The target is hydrogenase maturation protease from Chromatiaceae.

Target sequence: MNIGQATVESAQQQQEQQTEARPLRALVIGYGSPIRGDDALGPLVADRLQEHFGKQPQLSAQPRAQTETPTGAVEVQARHILTAELVDDLARTERVIFVDAAIDTPPGQVRRRRLSPDRTALSTMAHFHDPRELLAWCEALYQRAPEAWLVSGGGAEWGYACYALSETAQQALEPMIAEVMSLIDPT

Starting minibinder sequence: PSPRILKYLEKLEYYTFEEIVSFFKDLKKEEPKFFIILFAEFLKKEKEKGSDIDLDELTKRVGQ

A model of the two together, with the target as the first chain:
Amino acid sequence: MNIGQATVESAQQQQEQQTEARPLRALVIGYGSPIRGDDALGPLVADRLQEHFGKQPQLSAQPRAQTETPTGAVEVQARHILTAELVDDLARTERVIFVDAAIDTPPGQVRRRRLSPDRTALSTMAHFHDPRELLAWCEALYQRAPEAWLVSGGGAEWGYACYALSETAQQALEPMIAEVMSLIDPT
Amino acid sequence: PSPRILKYLEKLEYYTFEEIVSFFKDLKKEEPKFFIILFAEFLKKEKEKGSDIDLDELTKRVGQ
């Protein structure tokens, strides 16, 4: 019966198209609220990285951008919050760099740290606000997770309806960009 | 949730555990971004209603 054979061939073609989705050598995710002062550091680093790669991003207008490099594809996303669909992006990524602002990082300073999946998150709600929770779901659903890093900048001002970086947070911006760049292309 | 998500969540109420596993395994291969969204919503719904489904075992089975 030719009907069954044609259906199998169509499903195989669709499966091959999905499995040929381009893997990412590096994924940068800058996240934070644009209306809570220095919490905007993460998305602003992402915007600056897009400019560094020769793109002309507009704030909040280009939530993601992908660039080819000699060693593979690099993608940069600017987001307000982390969401569950990121798990698929993580599954096809070798190295992820999360970028945020942290209250526990001294104002104006930059810290980077390796992240591990937090497997206790598998019993929580499906909305993820912690990178380690996303990594745990990636590991559970795809049997792998990217090598993960967090680059945090210390904010000084966190006021609601504050739309500008403090001068202290602005001092962290270039060092944060440098840390992320070194993680994208380590020597 | 989108109308598409709500439609699938309603259909899944009539599935056995093994049918749910098989459905999500197929969806994971065919539409990975929709899979993640729907699976997250399904887990949220089942947890909120106090379902008898072993959600940890489901996640393990779907990930295999």

Every structure and binding outcome described here is a computational prediction, not a measurement.

The first trial tests E30K with I36A, and the predicted verdict is a loss against the starting design, which remains the parent. Binder Ile36, on helix 3, rests against target Ala84, Glu85, Val87 and Tyr142, whereas binder Glu30, on helix 2, has no consistent partner. The variant cannot be placed reliably on the target. Alanine may be too small to fill the space at position 36, but the two replacements are not separated.

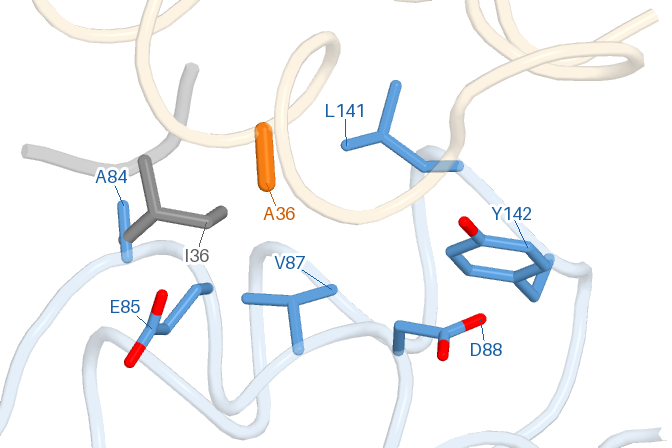
I36A near target Ala84, Glu85, Val87 and Tyr142, with the old side chain in gray, the new one in orange and target residues in blue. Only one of the repeated predictions is pictured each time, with dashes for its possible hydrogen bonds; the text counts only contacts that most of the models share.

What E31P produces in trial 2 is much weaker predicted binding. Binder Glu31 lies in the loop before helix 3 and makes no lasting contact, so lost contacts do not explain why the binding mode becomes uncertain. Proline restricts the backbone and may distort the turn between helices 2 and 3.

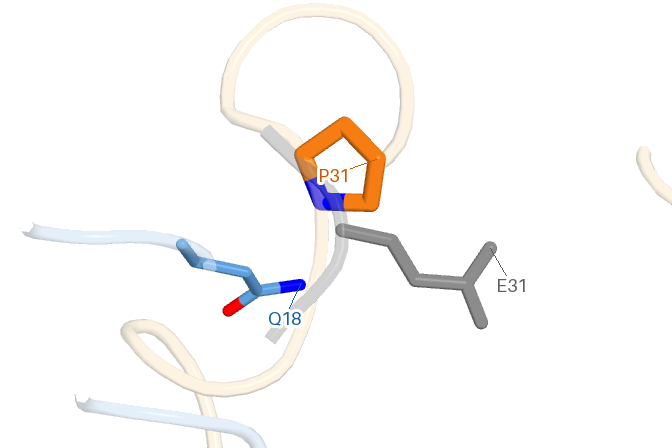
E31P overlaid on the parent's pose, with target Gln18.

In trial 3, K44H leaves predicted target engagement comparable to the parent's. Neither lysine nor histidine at this helix 3 position holds a steady contact. Binder Lys33 picks up packing against target Glu85 without evident benefit, and the replacement is not kept.

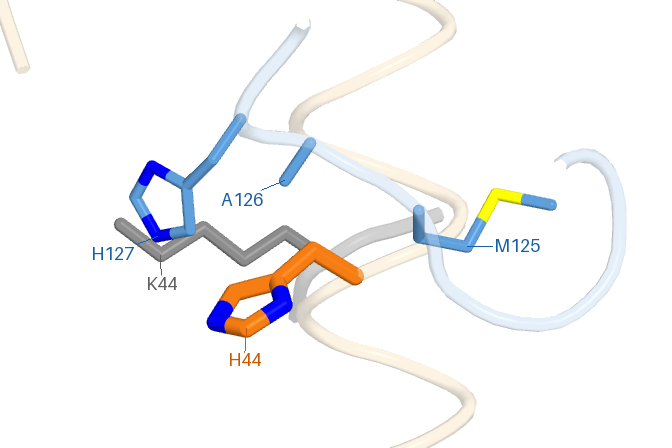
K44H beside target Met125, Ala126 and His127.

The combined P32N and K33R change in trial 4 hurts predicted binding severely. At the start of the parent's helix 3, Pro32 only grazes target Asp88 and Tyr142, while binder Lys33 forms salt bridges with target Asp88 and Asp89, despite the like charge of target Arg64 nearby. No dependable complex emerges for the variant. Arginine may fit the acidic pair poorly, or proline may be needed to shape the start of the helix.

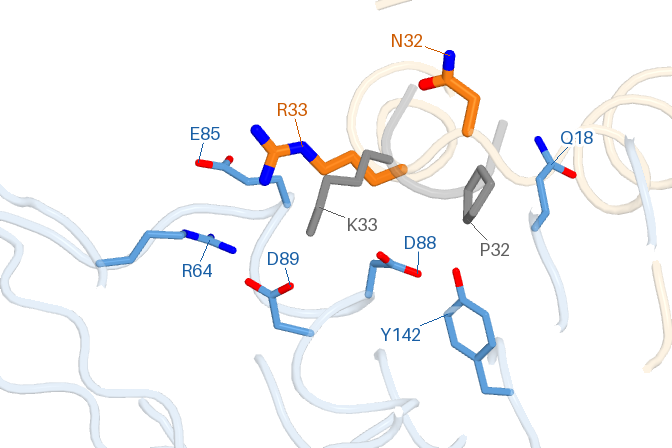
P32N and K33R overlaid on the parent's pose, with target Arg64, Asp88, Asp89 and Tyr142.

Judged against the parent, the K28V variant of trial 5 has a far looser predicted hold on the target. Binder Lys28 reaches from helix 2 to hydrogen bond with the backbone of target Leu141 and lie against target Tyr142. Valine is short and has no side-chain donor, which probably explains why the variant finds no clear placement.

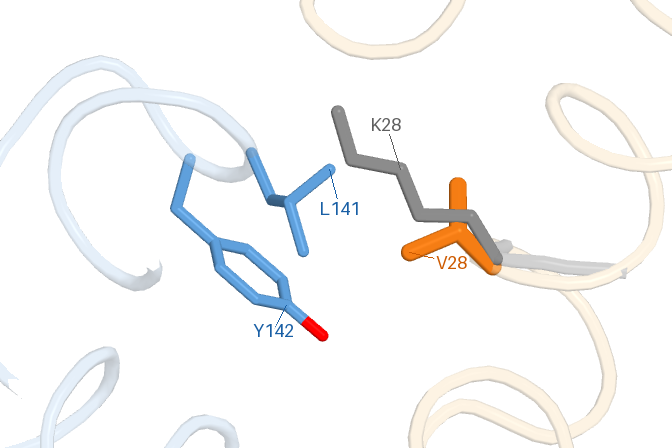
K28V overlaid on the parent's pose, with target Leu141 and Tyr142.

Following A40S and K44L in trial 6, the modelled complex is about equally stable. Neither helix 3 position has a consistent partner in the parent. Binder Ser40 now meets target Phe128, while binder Leu44 stays unengaged. The added contact brings no net advantage, and the parent stands.

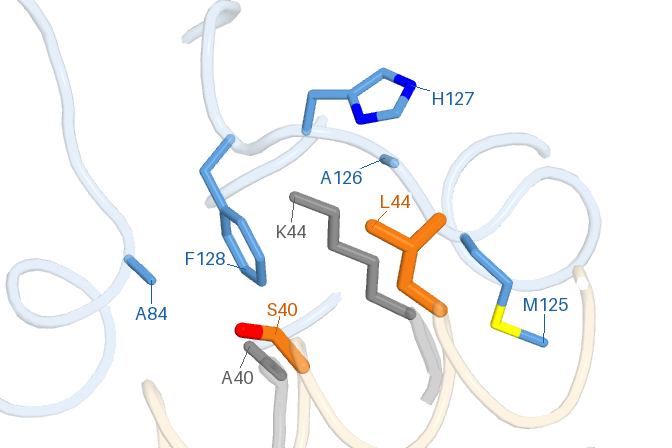
A40S and K44L with target Ala84, Met125, His127 and Phe128.

Trial 7 tests I36K, and the predicted verdict is a large loss. The binder gives up the branched hydrocarbon that sits against target Ala84, Glu85, Val87 and Tyr142, and its position on the target becomes uncertain. Although acidic target residues are close by, this spot appears to call for nonpolar packing, and partly burying a charge there is likely to be costly.

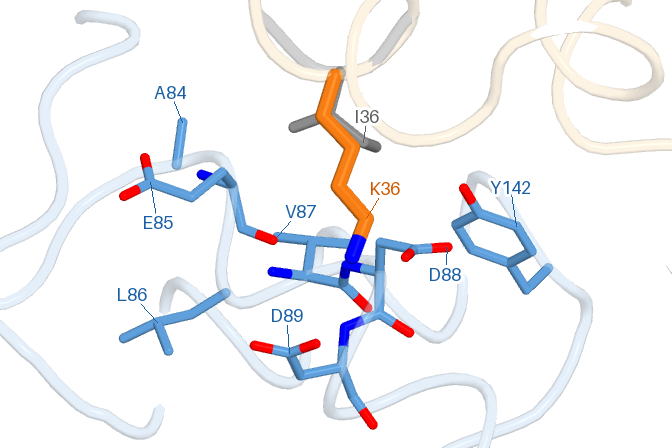
I36K overlaid on the parent's pose, with target Ala84 through Asp89 and Tyr142.

In trial 8, K33A produces much weaker predicted binding. Alanine can neither form the salt bridges from binder Lys33 to target Asp88 and Asp89 nor match its reach, and no convincing binding mode remains. As a single replacement, it suggests that the lysine is an anchor whose attraction to the acidic pair outweighs any repulsion from target Arg64.

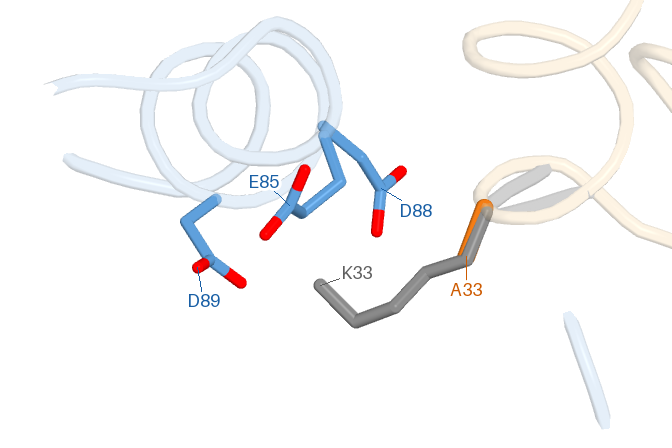
K33A overlaid on the parent's pose, with target Glu85, Asp88 and Asp89.

With I36L and K47H in trial 9, predicted target engagement is greatly improved, and this variant becomes the parent. Binder Leu36 keeps the contacts with target Ala84, Glu85 and Val87, gives up Tyr142, and adds Asp88 and Trp137. Farther along helix 3, binder His47 only brushes target Ser123 and Thr124, where lysine hydrogen bonds to the Ser123 backbone. Binder Lys33 also gains packing on target Glu85, and binder Phe39 loses it on target Leu141. Leucine branches farther from the backbone than isoleucine and may fit this surface better, although neither replacement is tested alone.

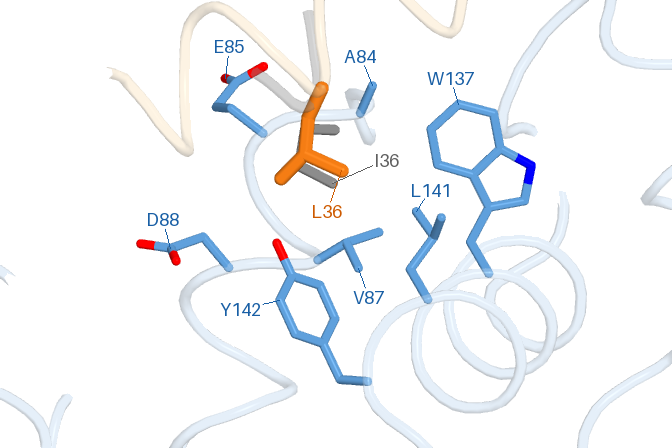
I36L among target Ala84, Glu85, Val87, Asp88, Trp137 and Tyr142.

The H47T and Q64V pair in trial 10 hurts predicted binding badly. In the parent, His47 is at the margin of target Ser123 and Thr124, and the binder's terminal Gln64 just skims target Gln143. Such light contacts do not account for the variant's lack of a reliable placement, and either replacement could be responsible.

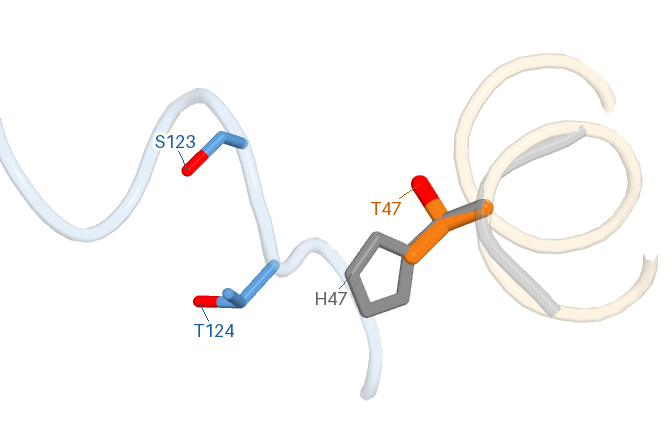
H47T overlaid on the parent's pose, with target Ser123 and Thr124.

Compared with the parent, the F39D variant of trial 11 is predicted to hold the target far more loosely. Binder Phe39, in the middle of helix 3, lies against target Trp137. Aspartate substitutes a small charged group for the aromatic ring, and the complex is no longer well defined. The likely cause is lost hydrophobic packing, together with the cost of shielding a carboxylate from water.

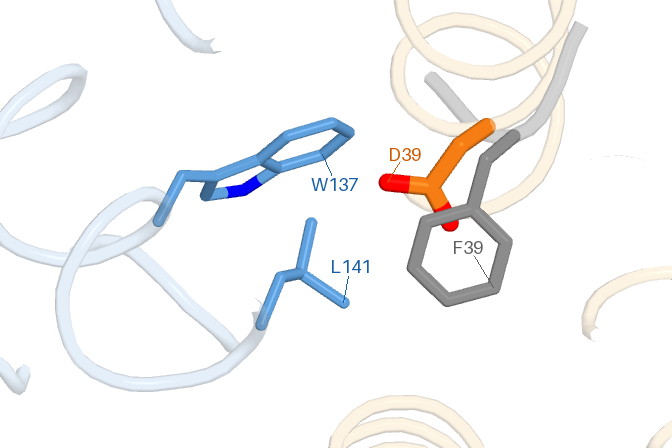
F39D overlaid on the parent's pose, with target Trp137 and Leu141.

Following I37H in trial 12, the modelled complex is much less stable. Binder Ile37, on helix 3, leans on target Glu85, and the variant yields no trustworthy arrangement to compare with it. A flat, polar imidazole may be a poor substitute for isoleucine against the glutamate's carbon chain, or it may disturb the binder's own packing.

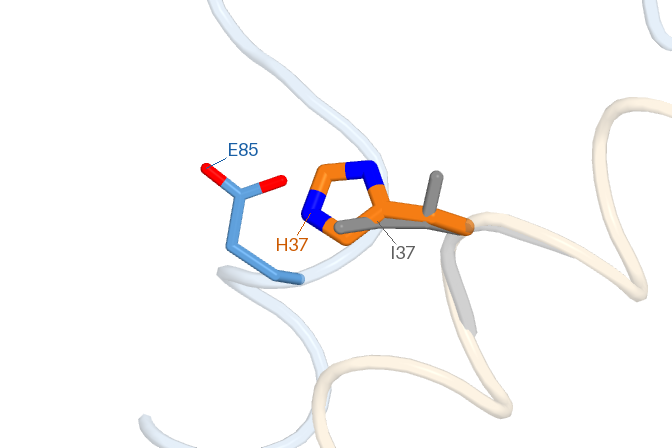
I37H overlaid on the parent's pose, with target Glu85.

Trial 13 tests L36V with L43F, and the predicted verdict is roughly neutral. Binder Val36 retains only target Ala84 and Val87. Two turns along helix 3, binder Phe43 keeps target Trp137 and trades Met125 for Leu122. The binder shifts, bringing its Pro32, Phe39 and Ala40 against target Asp88, Leu141 and Phe128, respectively. Meanwhile binder Ala40 leaves target Trp137, and binder Gly63 loses its hydrogen bond to target Gln143. Gains and losses seem to cancel, and neither replacement is carried forward.

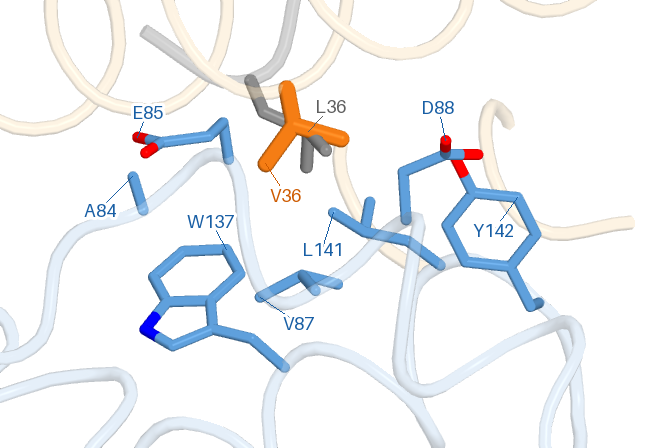
L36V among target Ala84, Glu85, Val87, Asp88 and Trp137.

What K28F produces in trial 14 is far weaker predicted binding. Phenylalanine could in principle pack against target Tyr142, but it cannot replace the lysine's hydrogen bond to the backbone of target Leu141, and no clear binding mode is found. With both a small and a large nonpolar side chain faring poorly, binder position 28 appears to depend on lysine's flexible reach and terminal amine.

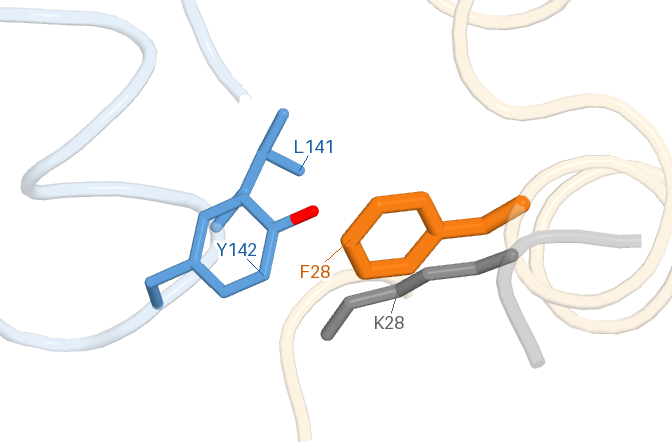
K28F beside target Leu141 and Tyr142.

In trial 15, G63E sharply reduces predicted target engagement relative to the parent. Binder Gly63, at the end of helix 4, hydrogen bonds through its backbone to target Gln143, whereas the variant has no settled position. Glutamate has the same backbone groups, so the difficulty is probably its bulk or charge at a close approach, or the loss of a conformation that glycine adopts easily.

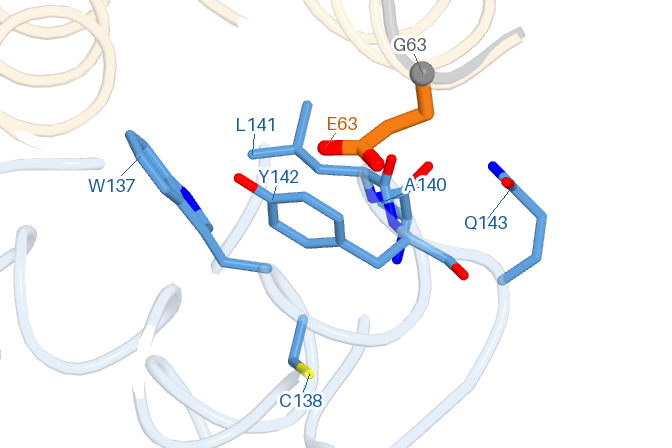
G63E overlaid on the parent's pose, with target Trp137, Ala140, Leu141 and Gln143.

The combined K33R and L36F change in trial 16 hurts predicted binding greatly. Binder Arg33 forms a salt bridge with target Glu85 in place of lysine's bridges to Asp88 and Asp89. Binder Phe36 keeps target Ala84 and Val87 and reaches Leu141, but loses Glu85, Asp88 and Trp137. As the binder moves, its Thr59 meets target Ala140, its Lys28 loses the hydrogen bond to target Leu141, and its Ile37 and Ala40 come away from target Glu85 and Trp137. The larger side chains may push the interface out of register, although their separate effects are unknown.

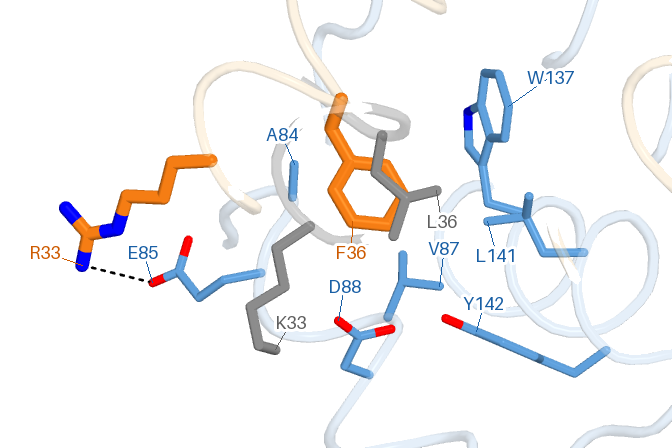
K33R and L36F with target Ala84, Glu85, Val87, Asp88, Trp137 and Leu141.

Judged against the parent, the T59I variant of trial 17 has a firmer predicted hold on the target, and the replacement is kept. On helix 4, threonine and isoleucine alike only graze target Ala140 and Leu141, while binder Pro32 gains packing against target Asp88. The local contacts do not explain the gain. Isoleucine may better suit this nonpolar edge or help stabilize the helix.

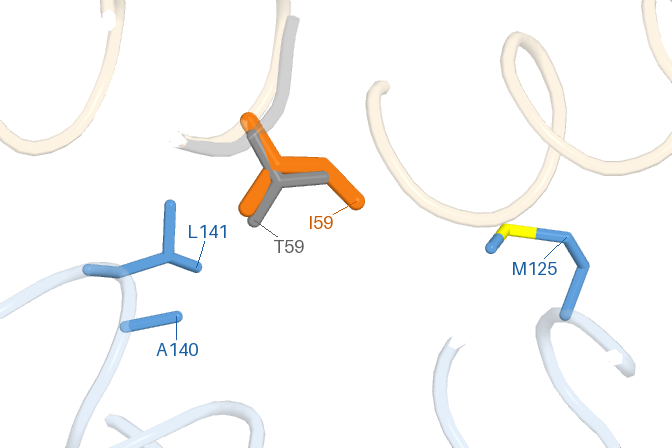
T59I near target Met125, Ala140 and Leu141.

The best design overall carries I36L, K47H and T59I. Its interface is modelled with confidence, and it is predicted to bind far better than the starting design.

Final sequence: PSPRILKYLEKLEYYTFEEIVSFFKDLKKEEPKFFLILFAEFLKKEHEKGSDIDLDELIKRVGQ

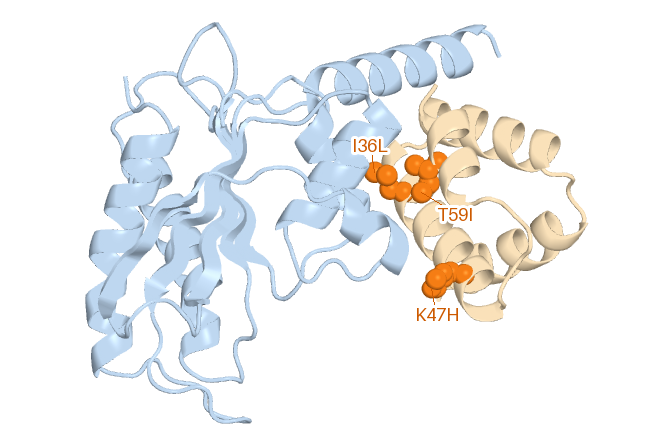
The whole final complex, with the target in pale blue, the binder in pale orange and the side chains changed by I36L, K47H and T59I as orange spheres.

For this target, the predictions favor a largely nonpolar face on binder helix 3, held in place by polar anchors. Binder position 36 suits a medium-sized aliphatic side chain against target Ala84, Glu85, Val87, Asp88 and Trp137. The best design has leucine there, introduced together with His47, and valine is tolerated alongside L43F. Binder Phe39, Ala40 and Leu43 gather around target Trp137, binder Phe35 and Phe39 cover target Leu141, and binder Ile37 rests on target Glu85. The favored anchors are binder Lys33 for target Asp88 and Asp89, binder Lys28 for the target's Leu141 backbone and Tyr142, and binder Gly63 for target Gln143. At the edge of the interface, isoleucine is preferred to threonine at binder position 59, while position 44 accepts both alternatives tried.

The predictions disfavor nonpolar replacements for either anchoring lysine, and likewise lysine at binder position 36, histidine at 37, aspartate at 39, glutamate at 63 and proline at 31. Arginine at 33, alanine or phenylalanine at 36, and the H47T and Q64V pair also warrant caution, although that evidence comes only from double replacements.